A tyrosine stood out on the target's mostly helical binding site, its ring lying beside a hydrophobic patch of leucine, valine and methionine. The target was the U3 small nucleolar ribonucleoprotein protein IMP3 from a flowering plant (Mesangiospermae), or possibly one domain of it, and the binder was a nanobody.

Target sequence: MLTERDDYKKYSSICRTVQKLVNVLKQLDPRDPYRIEMTDNLLEKLYNMGVISTKRSLAKCERLSVSSFCRRRLACVLMYLKFAEHLKEAVTYIQQGHIRVGPDTITDPAFLVTRNMEDFVTWVDSSKIKRKLDTYNEKLDDYDAMN

Starting nanobody: QVQLQESGGGLVQAGGSLRLSCAASGNTKDIITMGWYRQAPGKERELVASIFLVVKTKYADSVKGRFTISRDNAKNTVYLQMNSLKPEDTAVYYCAAQTLDLALLSAITNEPTDYWGQGTQVTVSS

The two are predicted to dock like this:
Amino acid sequence: MLTERDDYKKYSSICRTVQKLVNVLKQLDPRDPYRIEMTDNLLEKLYNMGVISTKRSLAKCERLSVSSFCRRRLACVLMYLKFAEHLKEAVTYIQQGHIRVGPDTITDPAFLVTRNMEDFVTWVDSSKIKRKLDTYNEKLDDYDAMN
Amino acid sequence: QVQLQESGGGLVQAGGSLRLSCAASGNTKDIITMGWYRQAPGKERELVASIFLVVKTKYADSVKGRFTISRDNAKNTVYLQMNSLKPEDTAVYYCAAQTLDLALLSAITNEPTDYWGQGTQVTVSS
Repeated sequence: MLTERDDYKKYSSICRTVQKLVNVLKQLDPRDPYRIEMTDNLLEKLYNMGVISTKRSLAKCERLSVSSFCRRRLACVLMYLKFAEHLKEAVTYIQQGHIRVGPDTITDPAFLVTRNMEDFVTWVDSSKIKRKLDTYNEKLDDYDAMN
Repeated sequence: QVQLQESGGGLVQAGGSLRLSCAASGNTKDIITMGWYRQAPGKERELVASIFLVVKTKYADSVKGRFTISRDNAKNTVYLQMNSLKPEDTAVYYCAAQTLDLALLSAITNEPTDYWGQGTQVTVSS
């Protein structure tokens, strides 16, 4: 979900630019070294960002949309990774400093998570949410043992 | 990072011709648009001509039919051929490049994607 009008304009602007690139690149000779290099560079950048699923062809770039970038926002990635069930909950966790990406605590729900970063999204070790989850699991195990 | 170096400016008589060159170095495969801007004393910098990749060109109305922009990808160089020059074309001409750098910005930010050369003086005498 977009939280700022400026983010929507930025994502839309990138989508328009990518569409222009694709249209021009497709008009060049497929054997032109410039076309090959620029195509590979465009695909690599979009794939690493996580907004296209493959680097095989320009076809996926034509369907690039604002929603492709919105799904890369940290709040949306938390829902995908099952850290939260609702967007409002995910935003709250991020703003309260419960989430880190690699070594850094990120408090911006609009932080864009690249494909490489996705594996390094986790709870801050001192998070109250993590402690509550650990406590619940311990109580559940004790209950099972009594039965 | 992109570095831009202009050359080819100078003094020329009205009706004459001049060819500007701008060589790009650094991360040149990130460049999607190159172009020329000009600024006369006391005036705002204005677009003269641009080329998107190697195909799509755009010109200011005041230079259409007289100026031609082209790009040599093998040398990462853009050219501005200026014909039928007029005294009102007198200005400092700047090379500019625009990049698409999604990887530098894991978030979409307001960081600059525009690069500028130092400028070259073109003076057209009557």

All structures and outcomes were computed rather than measured, with each change in binding reflecting how a structure prediction model judged that variant's interface. Numbering ran sequentially along each chain and followed no antibody scheme.

At the start, the nanobody's CDR2 loop covered that tyrosine, Tyr34, and the target's nearby Leu21, Val24 and Leu28. CDR1 reached target Glu37, Asn41 and Lys45, while CDR3 met Leu42, Lys45, Leu46 and Leu112. Each variant was made from the best design so far, the incumbent, and compared with it.

## Variant 1: L53F

L53F in CDR2 ranked lower than the starting design and was dropped. The leucine had nestled among target Leu21, Val24, Leu25 and Tyr34. Phenylalanine traded Leu25 for Met38, and its neighbour, binder Val54, lost target Leu28. Both side chains were hydrophobic, so the larger, rigid ring may have been a poorer fit in shape.

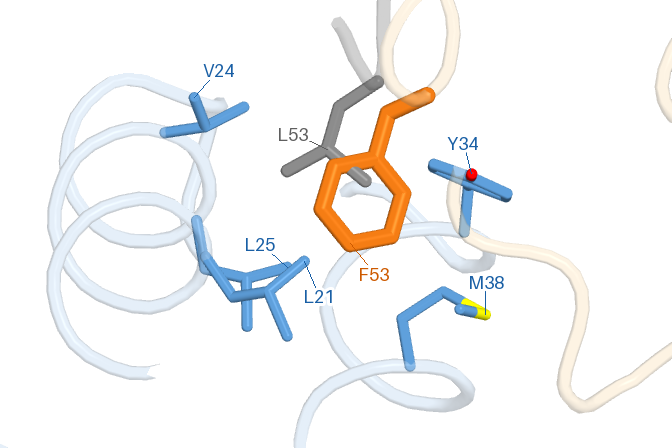
L53F is shown with the old side chain in gray, the new one in orange, and target Leu21, Val24, Leu25, Tyr34 and Met38 in blue. The close-ups each come from a single predicted structure, whose polar contacts are dashed; a bond that most other predictions lack is treated as absent in the text.

## Variant 2: V54F

Next door, V54F left predicted affinity about the same, and the incumbent stayed. Valine had touched target Leu28 and Tyr34, whereas phenylalanine kept only Tyr34. Binder Val55 and Asn73 also lost their contacts. A ring against the tyrosine may have offset these losses, or they may have mattered little.

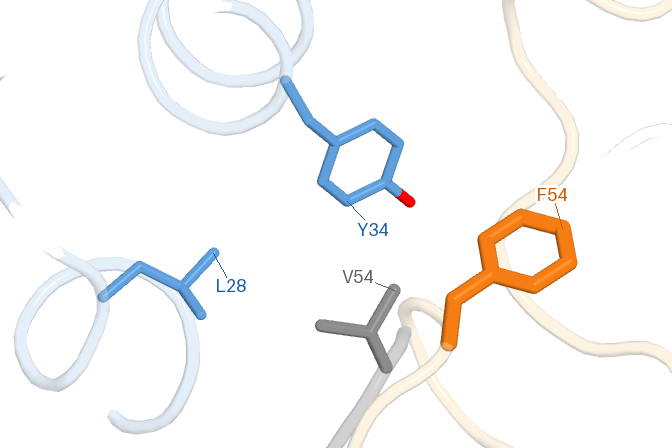
V54F is shown with target Leu28 and Tyr34.

## Variant 3: I31A/L102I/I108V

I31A/L102I/I108V, spanning CDR1 and CDR3, was expected to reduce affinity and was not kept. Binder position 31 only grazed the target before and after. Ile102 lost the leucine's contact with target Leu46, and Val108 met target Phe111 in place of Leu112. Shortening or rebranching side chains could have loosened the hydrophobic fit, but no single mutation could be blamed.

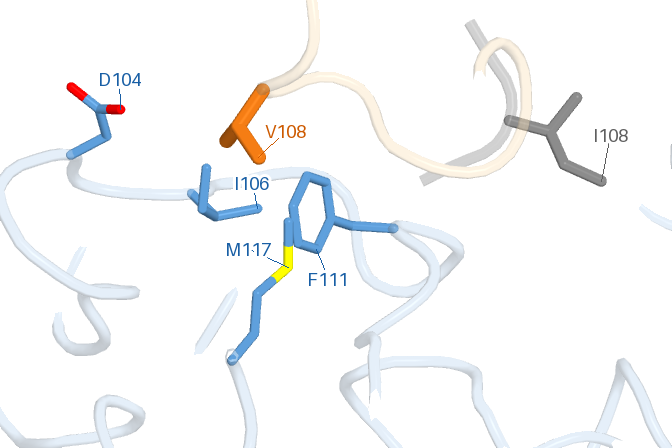
I108V is shown with target Asp104, Ile106, Phe111 and Met117, the old binder laid onto the new pose.

## Variant 4: K29R/D30R/D101N

K29R/D30R/D101N ranked far lower and was discarded. In the incumbent, CDR1 Lys29 lay against target Glu37 and Asn41, while CDR1 Asp30 and CDR3 Asp101 both formed salt bridges with target Lys45. The variant could not be placed reliably, so its contacts were unknown. Removing both negative charges and adding a positive one near that lysine was a plausible cause.

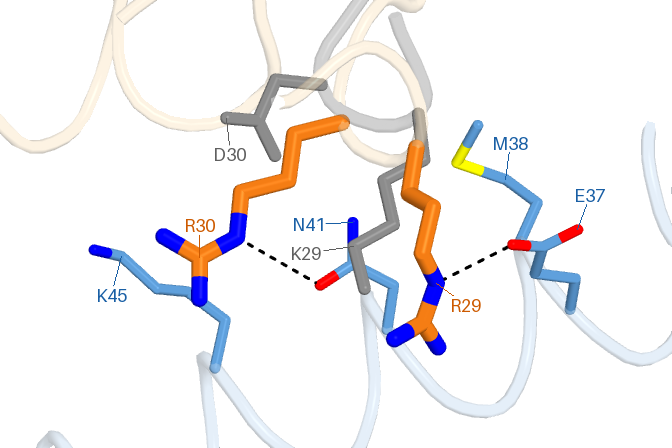
K29R and D30R are shown with target Glu37, Met38, Asn41 and Lys45.

## Variant 5: L53W

A large reduction in affinity was predicted for L53W in CDR2, so leucine remained. Where leucine had fitted between target Leu21, Val24, Leu25 and Tyr34, tryptophan yielded no dependable binding arrangement. Together with the milder setback from phenylalanine, this suggested a site with limited room.

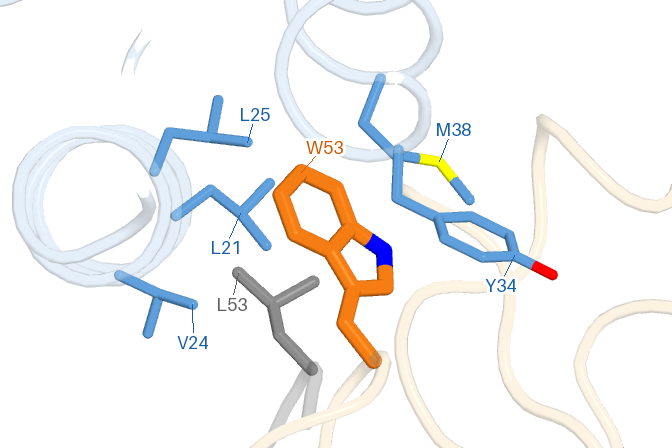
L53W is shown with target Leu21, Val24, Leu25, Tyr34 and Met38.

## Variant 6: S106H

S106H in CDR3 ranked about level with the incumbent and was not adopted. Neither serine nor histidine made a lasting contact with the target, which probably explained the indifference. Binder Val54 again lost target Leu28, here without evident cost.

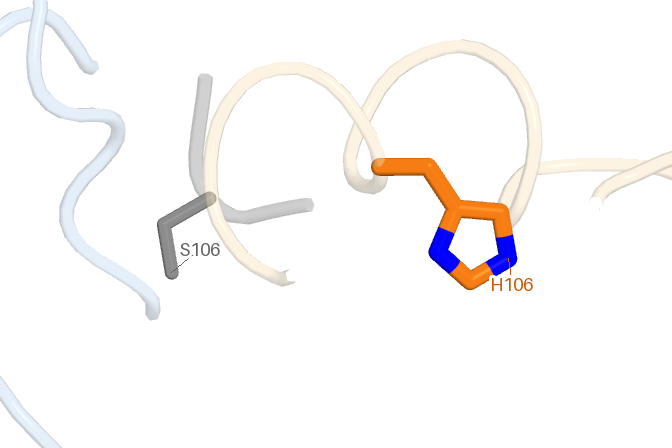
S106H is shown with the old binder laid onto the new pose and no target residue close enough to draw.

## Variant 7: D30S/T109N/N110D

With D30S/T109N/N110D the design ranked lower, and the incumbent held. In CDR1, Asp30 had offered a hydrogen bond to target Asn41 and a salt bridge to Lys45, but serine merely brushed Met38 and Asn41. The two CDR3 positions lost their faint contact with target Lys10. Loss of the aspartate's polar pairing was a likely explanation, though it was not tested alone.

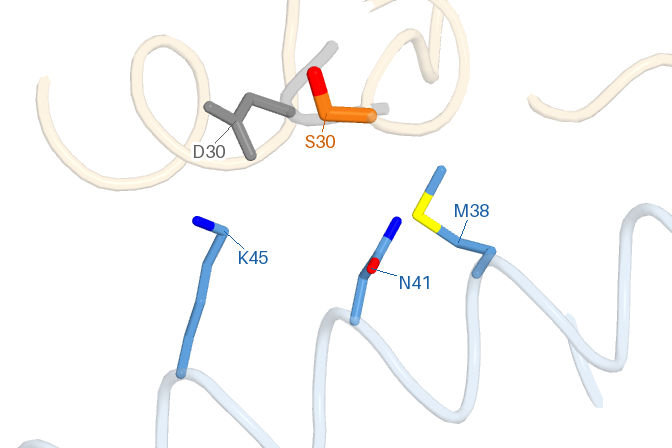
D30S is shown with target Met38, Asn41 and Lys45.

## Variant 8: L53A

L53A in CDR2 was expected to enhance affinity and became the incumbent. Alanine kept target Val24 and Tyr34 while giving up Leu21 and Leu25. Elsewhere, binder Asp30 now pressed against target Lys45, and binder Ile32 reached target Met38.

The order at this position followed size: alanine, then leucine, phenylalanine and tryptophan. A small side chain may have let the neighbouring CDR1 settle more closely, which would explain how a residue could touch less of the target and still improve the prediction.

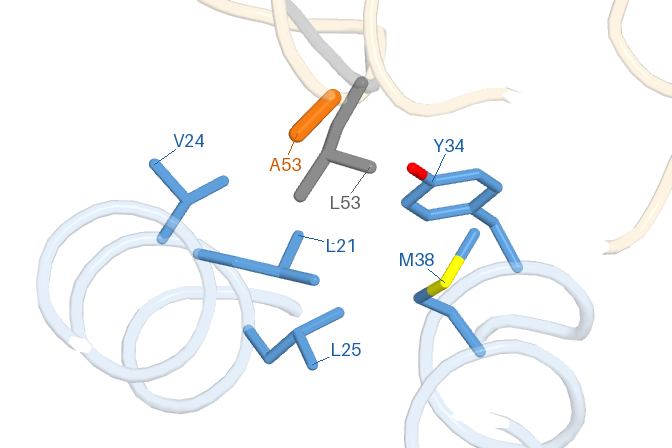
L53A is shown with target Leu21, Val24, Leu25, Tyr34 and Met38.

## Variant 9: I31R

Added to the Ala53 design, I31R in CDR1 ranked lower and was set aside. Isoleucine had only skimmed target Tyr34 and Met38. Arg31 made a backbone hydrogen bond to Tyr34, but binder Asp30 lost its close packing with target Lys45. A long, charged side chain may have suited this hydrophobic edge poorly, although the contacts did not settle the matter.

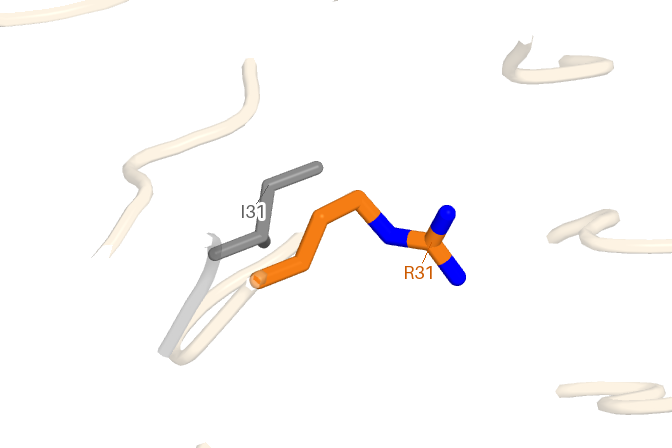
I31R is shown with no target residue near enough to draw.

## Variant 10: K29Y

Predicted affinity was essentially unchanged by K29Y in CDR1, and lysine was retained. Its backbone hydrogen bond to target Asn41 gave way to tyrosine contacts with target Pro33, Tyr34 and Glu37. Binder Leu100 gained target Asn41, while binder Asp30 lost its packing against Lys45. The gains and losses apparently balanced.

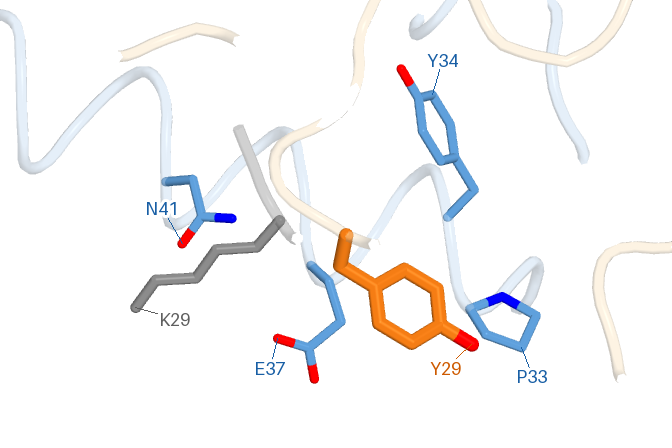
K29Y is shown with target Pro33, Tyr34, Glu37 and Asn41.

## Variant 11: F52G

F52G in CDR2 was expected to reduce affinity sharply and was rejected. The phenylalanine had lain across target Lys20, Leu21 and Val24, and with glycine no trustworthy complex emerged. The ring probably served as a hydrophobic anchor, and glycine may also have made the loop floppier. Trimming had helped at position 53, but the lesson did not transfer to its neighbour.

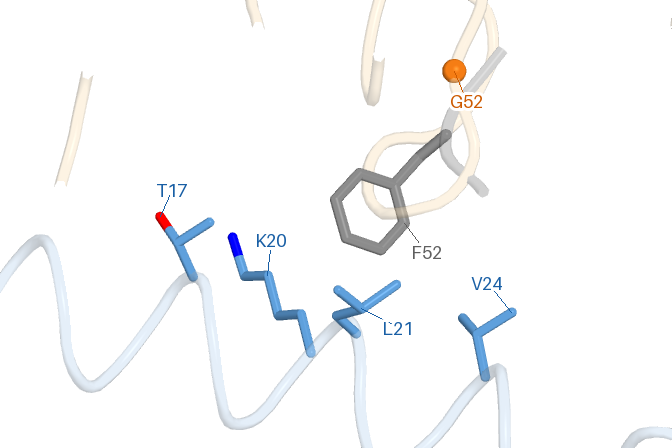
F52G is shown with target Thr17, Lys20, Leu21 and Val24.

## Variant 12: I108Y

I108Y in CDR3 ranked higher and was carried forward with L53A. Although Ile108 had touched target Leu112 in the starting design, it had no consistent partner in the incumbent. Tyrosine restored that contact, while binder Leu100 gained target Asn41 and binder Leu104 gained target Leu46. The longer aromatic side chain may have spanned a gap and helped seat the rest of the loop.

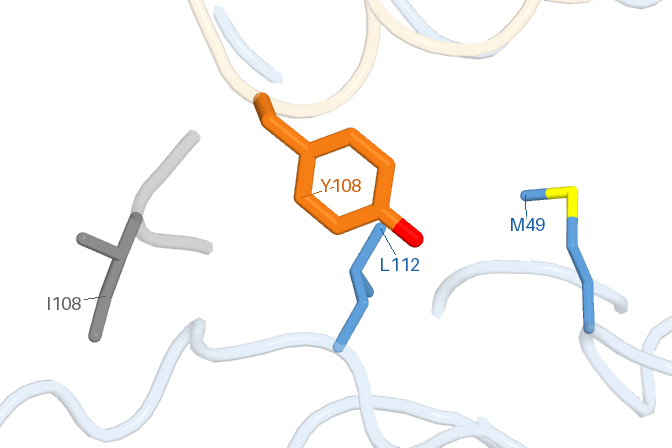
I108Y is shown with target Met49 and Leu112, the old binder laid onto the new pose.

## Variant 13: V54R/K58D/A103V

Enhanced affinity was predicted for V54R/K58D/A103V, and all three mutations entered the incumbent. In CDR2, Arg54 rested on target Tyr34 as valine had, and position 58 had no stable contact with either charge. In CDR3, Ala103 had scarcely reached target Ile14, whereas valine fitted against both Ile14 and Thr17. Binder Lys29 also gained packing with target Glu37, and binder Ile31 lost a backbone hydrogen bond to Tyr34.

Filling space at position 103 was the most visible explanation, but the mutations arrived together and the credit could not be divided.

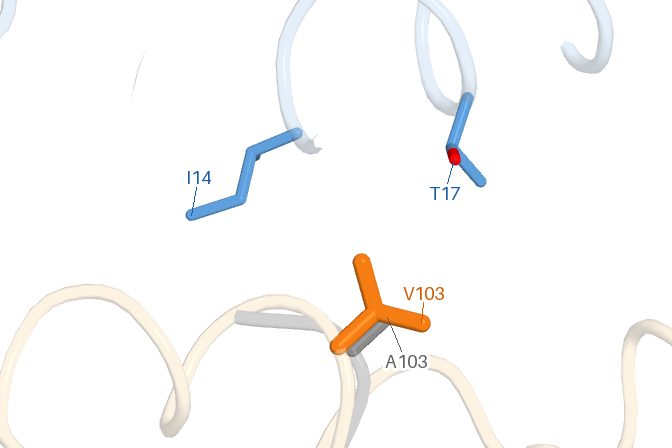
A103V is shown with target Ile14 and Thr17.

## Variant 14: D101P

D101P in CDR3 ranked far below the new incumbent and went no further. Aspartate had lain against target Lys45 and formed a salt bridge with it. Proline instead touched target Ile14, the nanobody shifted, and binder Val55 and Lys56 came away from target Val24. Since proline restricts the backbone as well as removing the charge, a distorted loop could have been responsible.

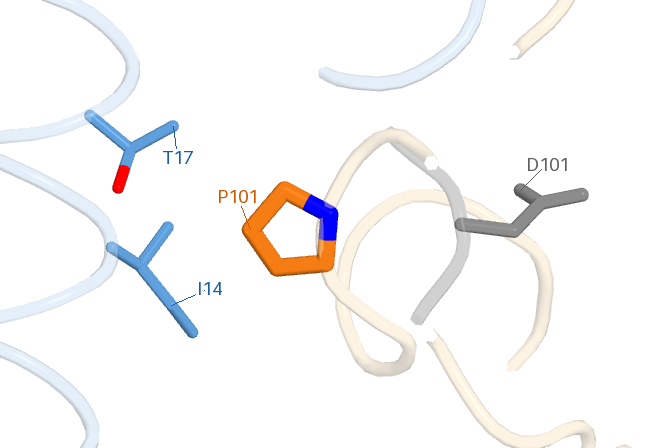
D101P is shown with target Ile14 and Thr17, the old binder laid onto the new pose.

## Variant 15: K29R

On its own, K29R in CDR1 made no appreciable difference to the ranking, and lysine stayed. Both side chains lay against target Glu37 and formed a salt bridge with it, as suited an exchange that preserved positive charge. This made K29R a less likely cause of the drop in variant 4, although the background had since changed.

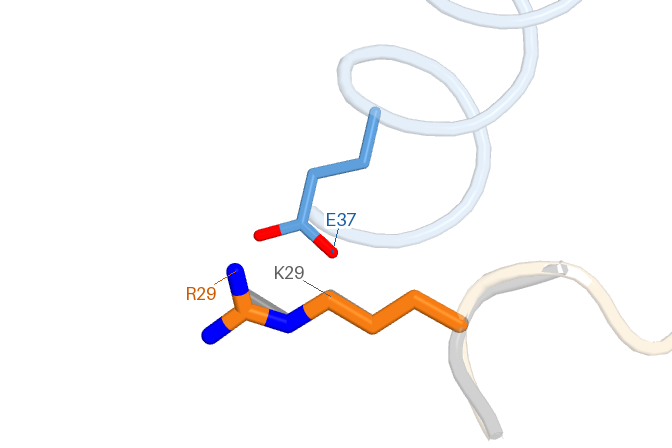
K29R is shown with target Glu37.

## Variant 16: R54W

R54W in CDR2 was expected to leave affinity much as it was and was not taken up. Tryptophan, like arginine, leaned on target Tyr34. Among the accompanying changes, binder Lys75 gained a salt bridge with target Asp32, and binder Leu100 replaced Ile32 against target Met38. Position 54 seemed tolerant, with valine, phenylalanine, arginine and tryptophan all reaching the same tyrosine.

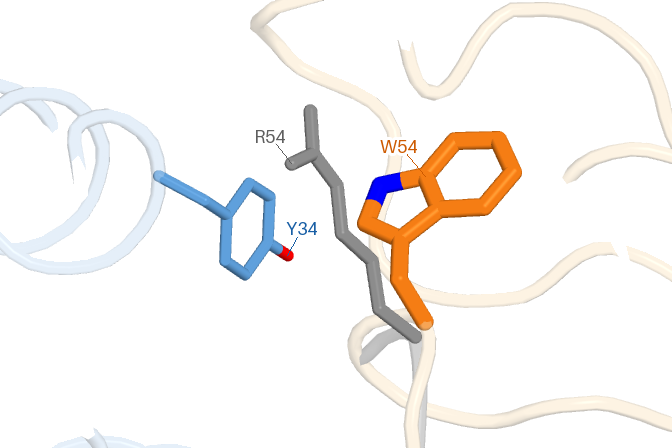
R54W is shown with target Tyr34.

## Variant 17: D101Q

D101Q in CDR3 ranked on a par with the incumbent, which kept its aspartate. Glutamine lost the salt bridge but still lay against target Lys45. The charge therefore appeared dispensable here, and proline's penalty more likely arose from altered loop shape or lost packing. By extension, suspicion in variant 4 fell on D30R, though that mutation was never isolated.

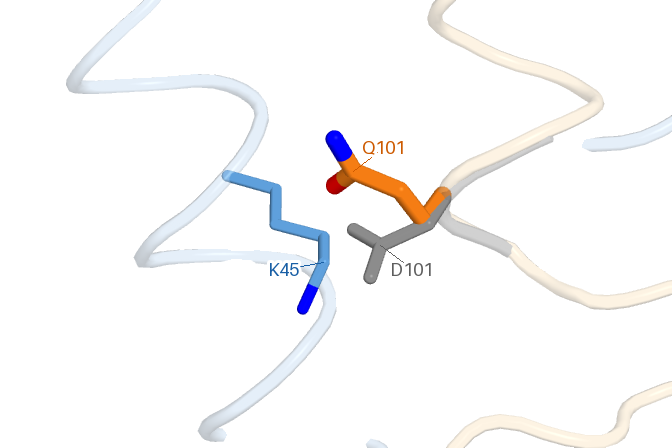
D101Q is shown with target Lys45.

## The resulting design

The best design overall was variant 13, carrying L53A/V54R/K58D/A103V/I108Y. It ranked far higher than the start, and its interface was predicted with confidence.

Final nanobody: QVQLQESGGGLVQAGGSLRLSCAASGNTKDIITMGWYRQAPGKERELVASIFARVKTDYADSVKGRFTISRDNAKNTVYLQMNSLKPEDTAVYYCAAQTLDLVLLSAYTNEPTDYWGQGTQVTVSS

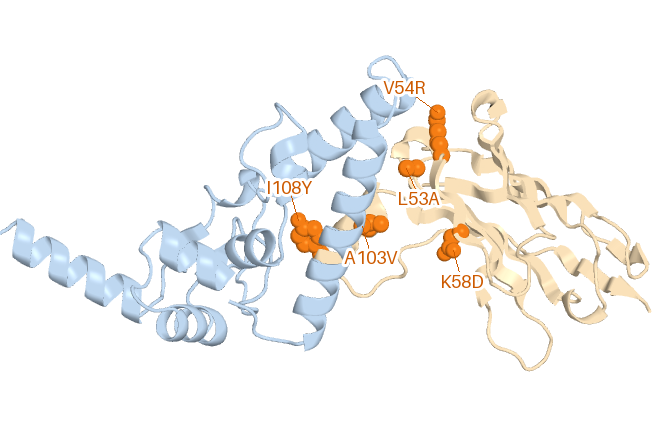
The whole final complex is shown with the target in pale blue, the binder in pale orange, and side chains that differ from the start as orange spheres.

## What the target wanted

On the hydrophobic patch around target Leu21 and Val24, the predictions favored a large residue beside a small one in CDR2: aromatic Phe52 followed by Ala53. Binder position 54, against target Tyr34, accepted varied chemistry.

Along the target's polar stretch, they favored keeping binder Asp30 paired with Asn41 and Lys45, although the evidence came from combined mutations. Binder position 101 did equally well with aspartate or glutamine against that lysine, and position 29 accepted lysine, arginine or tyrosine near target Glu37.

In CDR3, the predictions favored Tyr108 reaching target Met49 and Leu112. The best design also placed binder Val103 on target Ile14 and Thr17, and binder Leu100 and Leu104 along the helix bearing target Leu42 and Leu46, though none of these three was tested alone.

The changes to avoid were aromatic bulk at binder position 53, glycine at 52, arginine at 31 and proline at 101. With less certainty about the individual causes, the predictions also argued against replacing Asp30 and against trimming or rebranching positions 31, 102 and 108 together.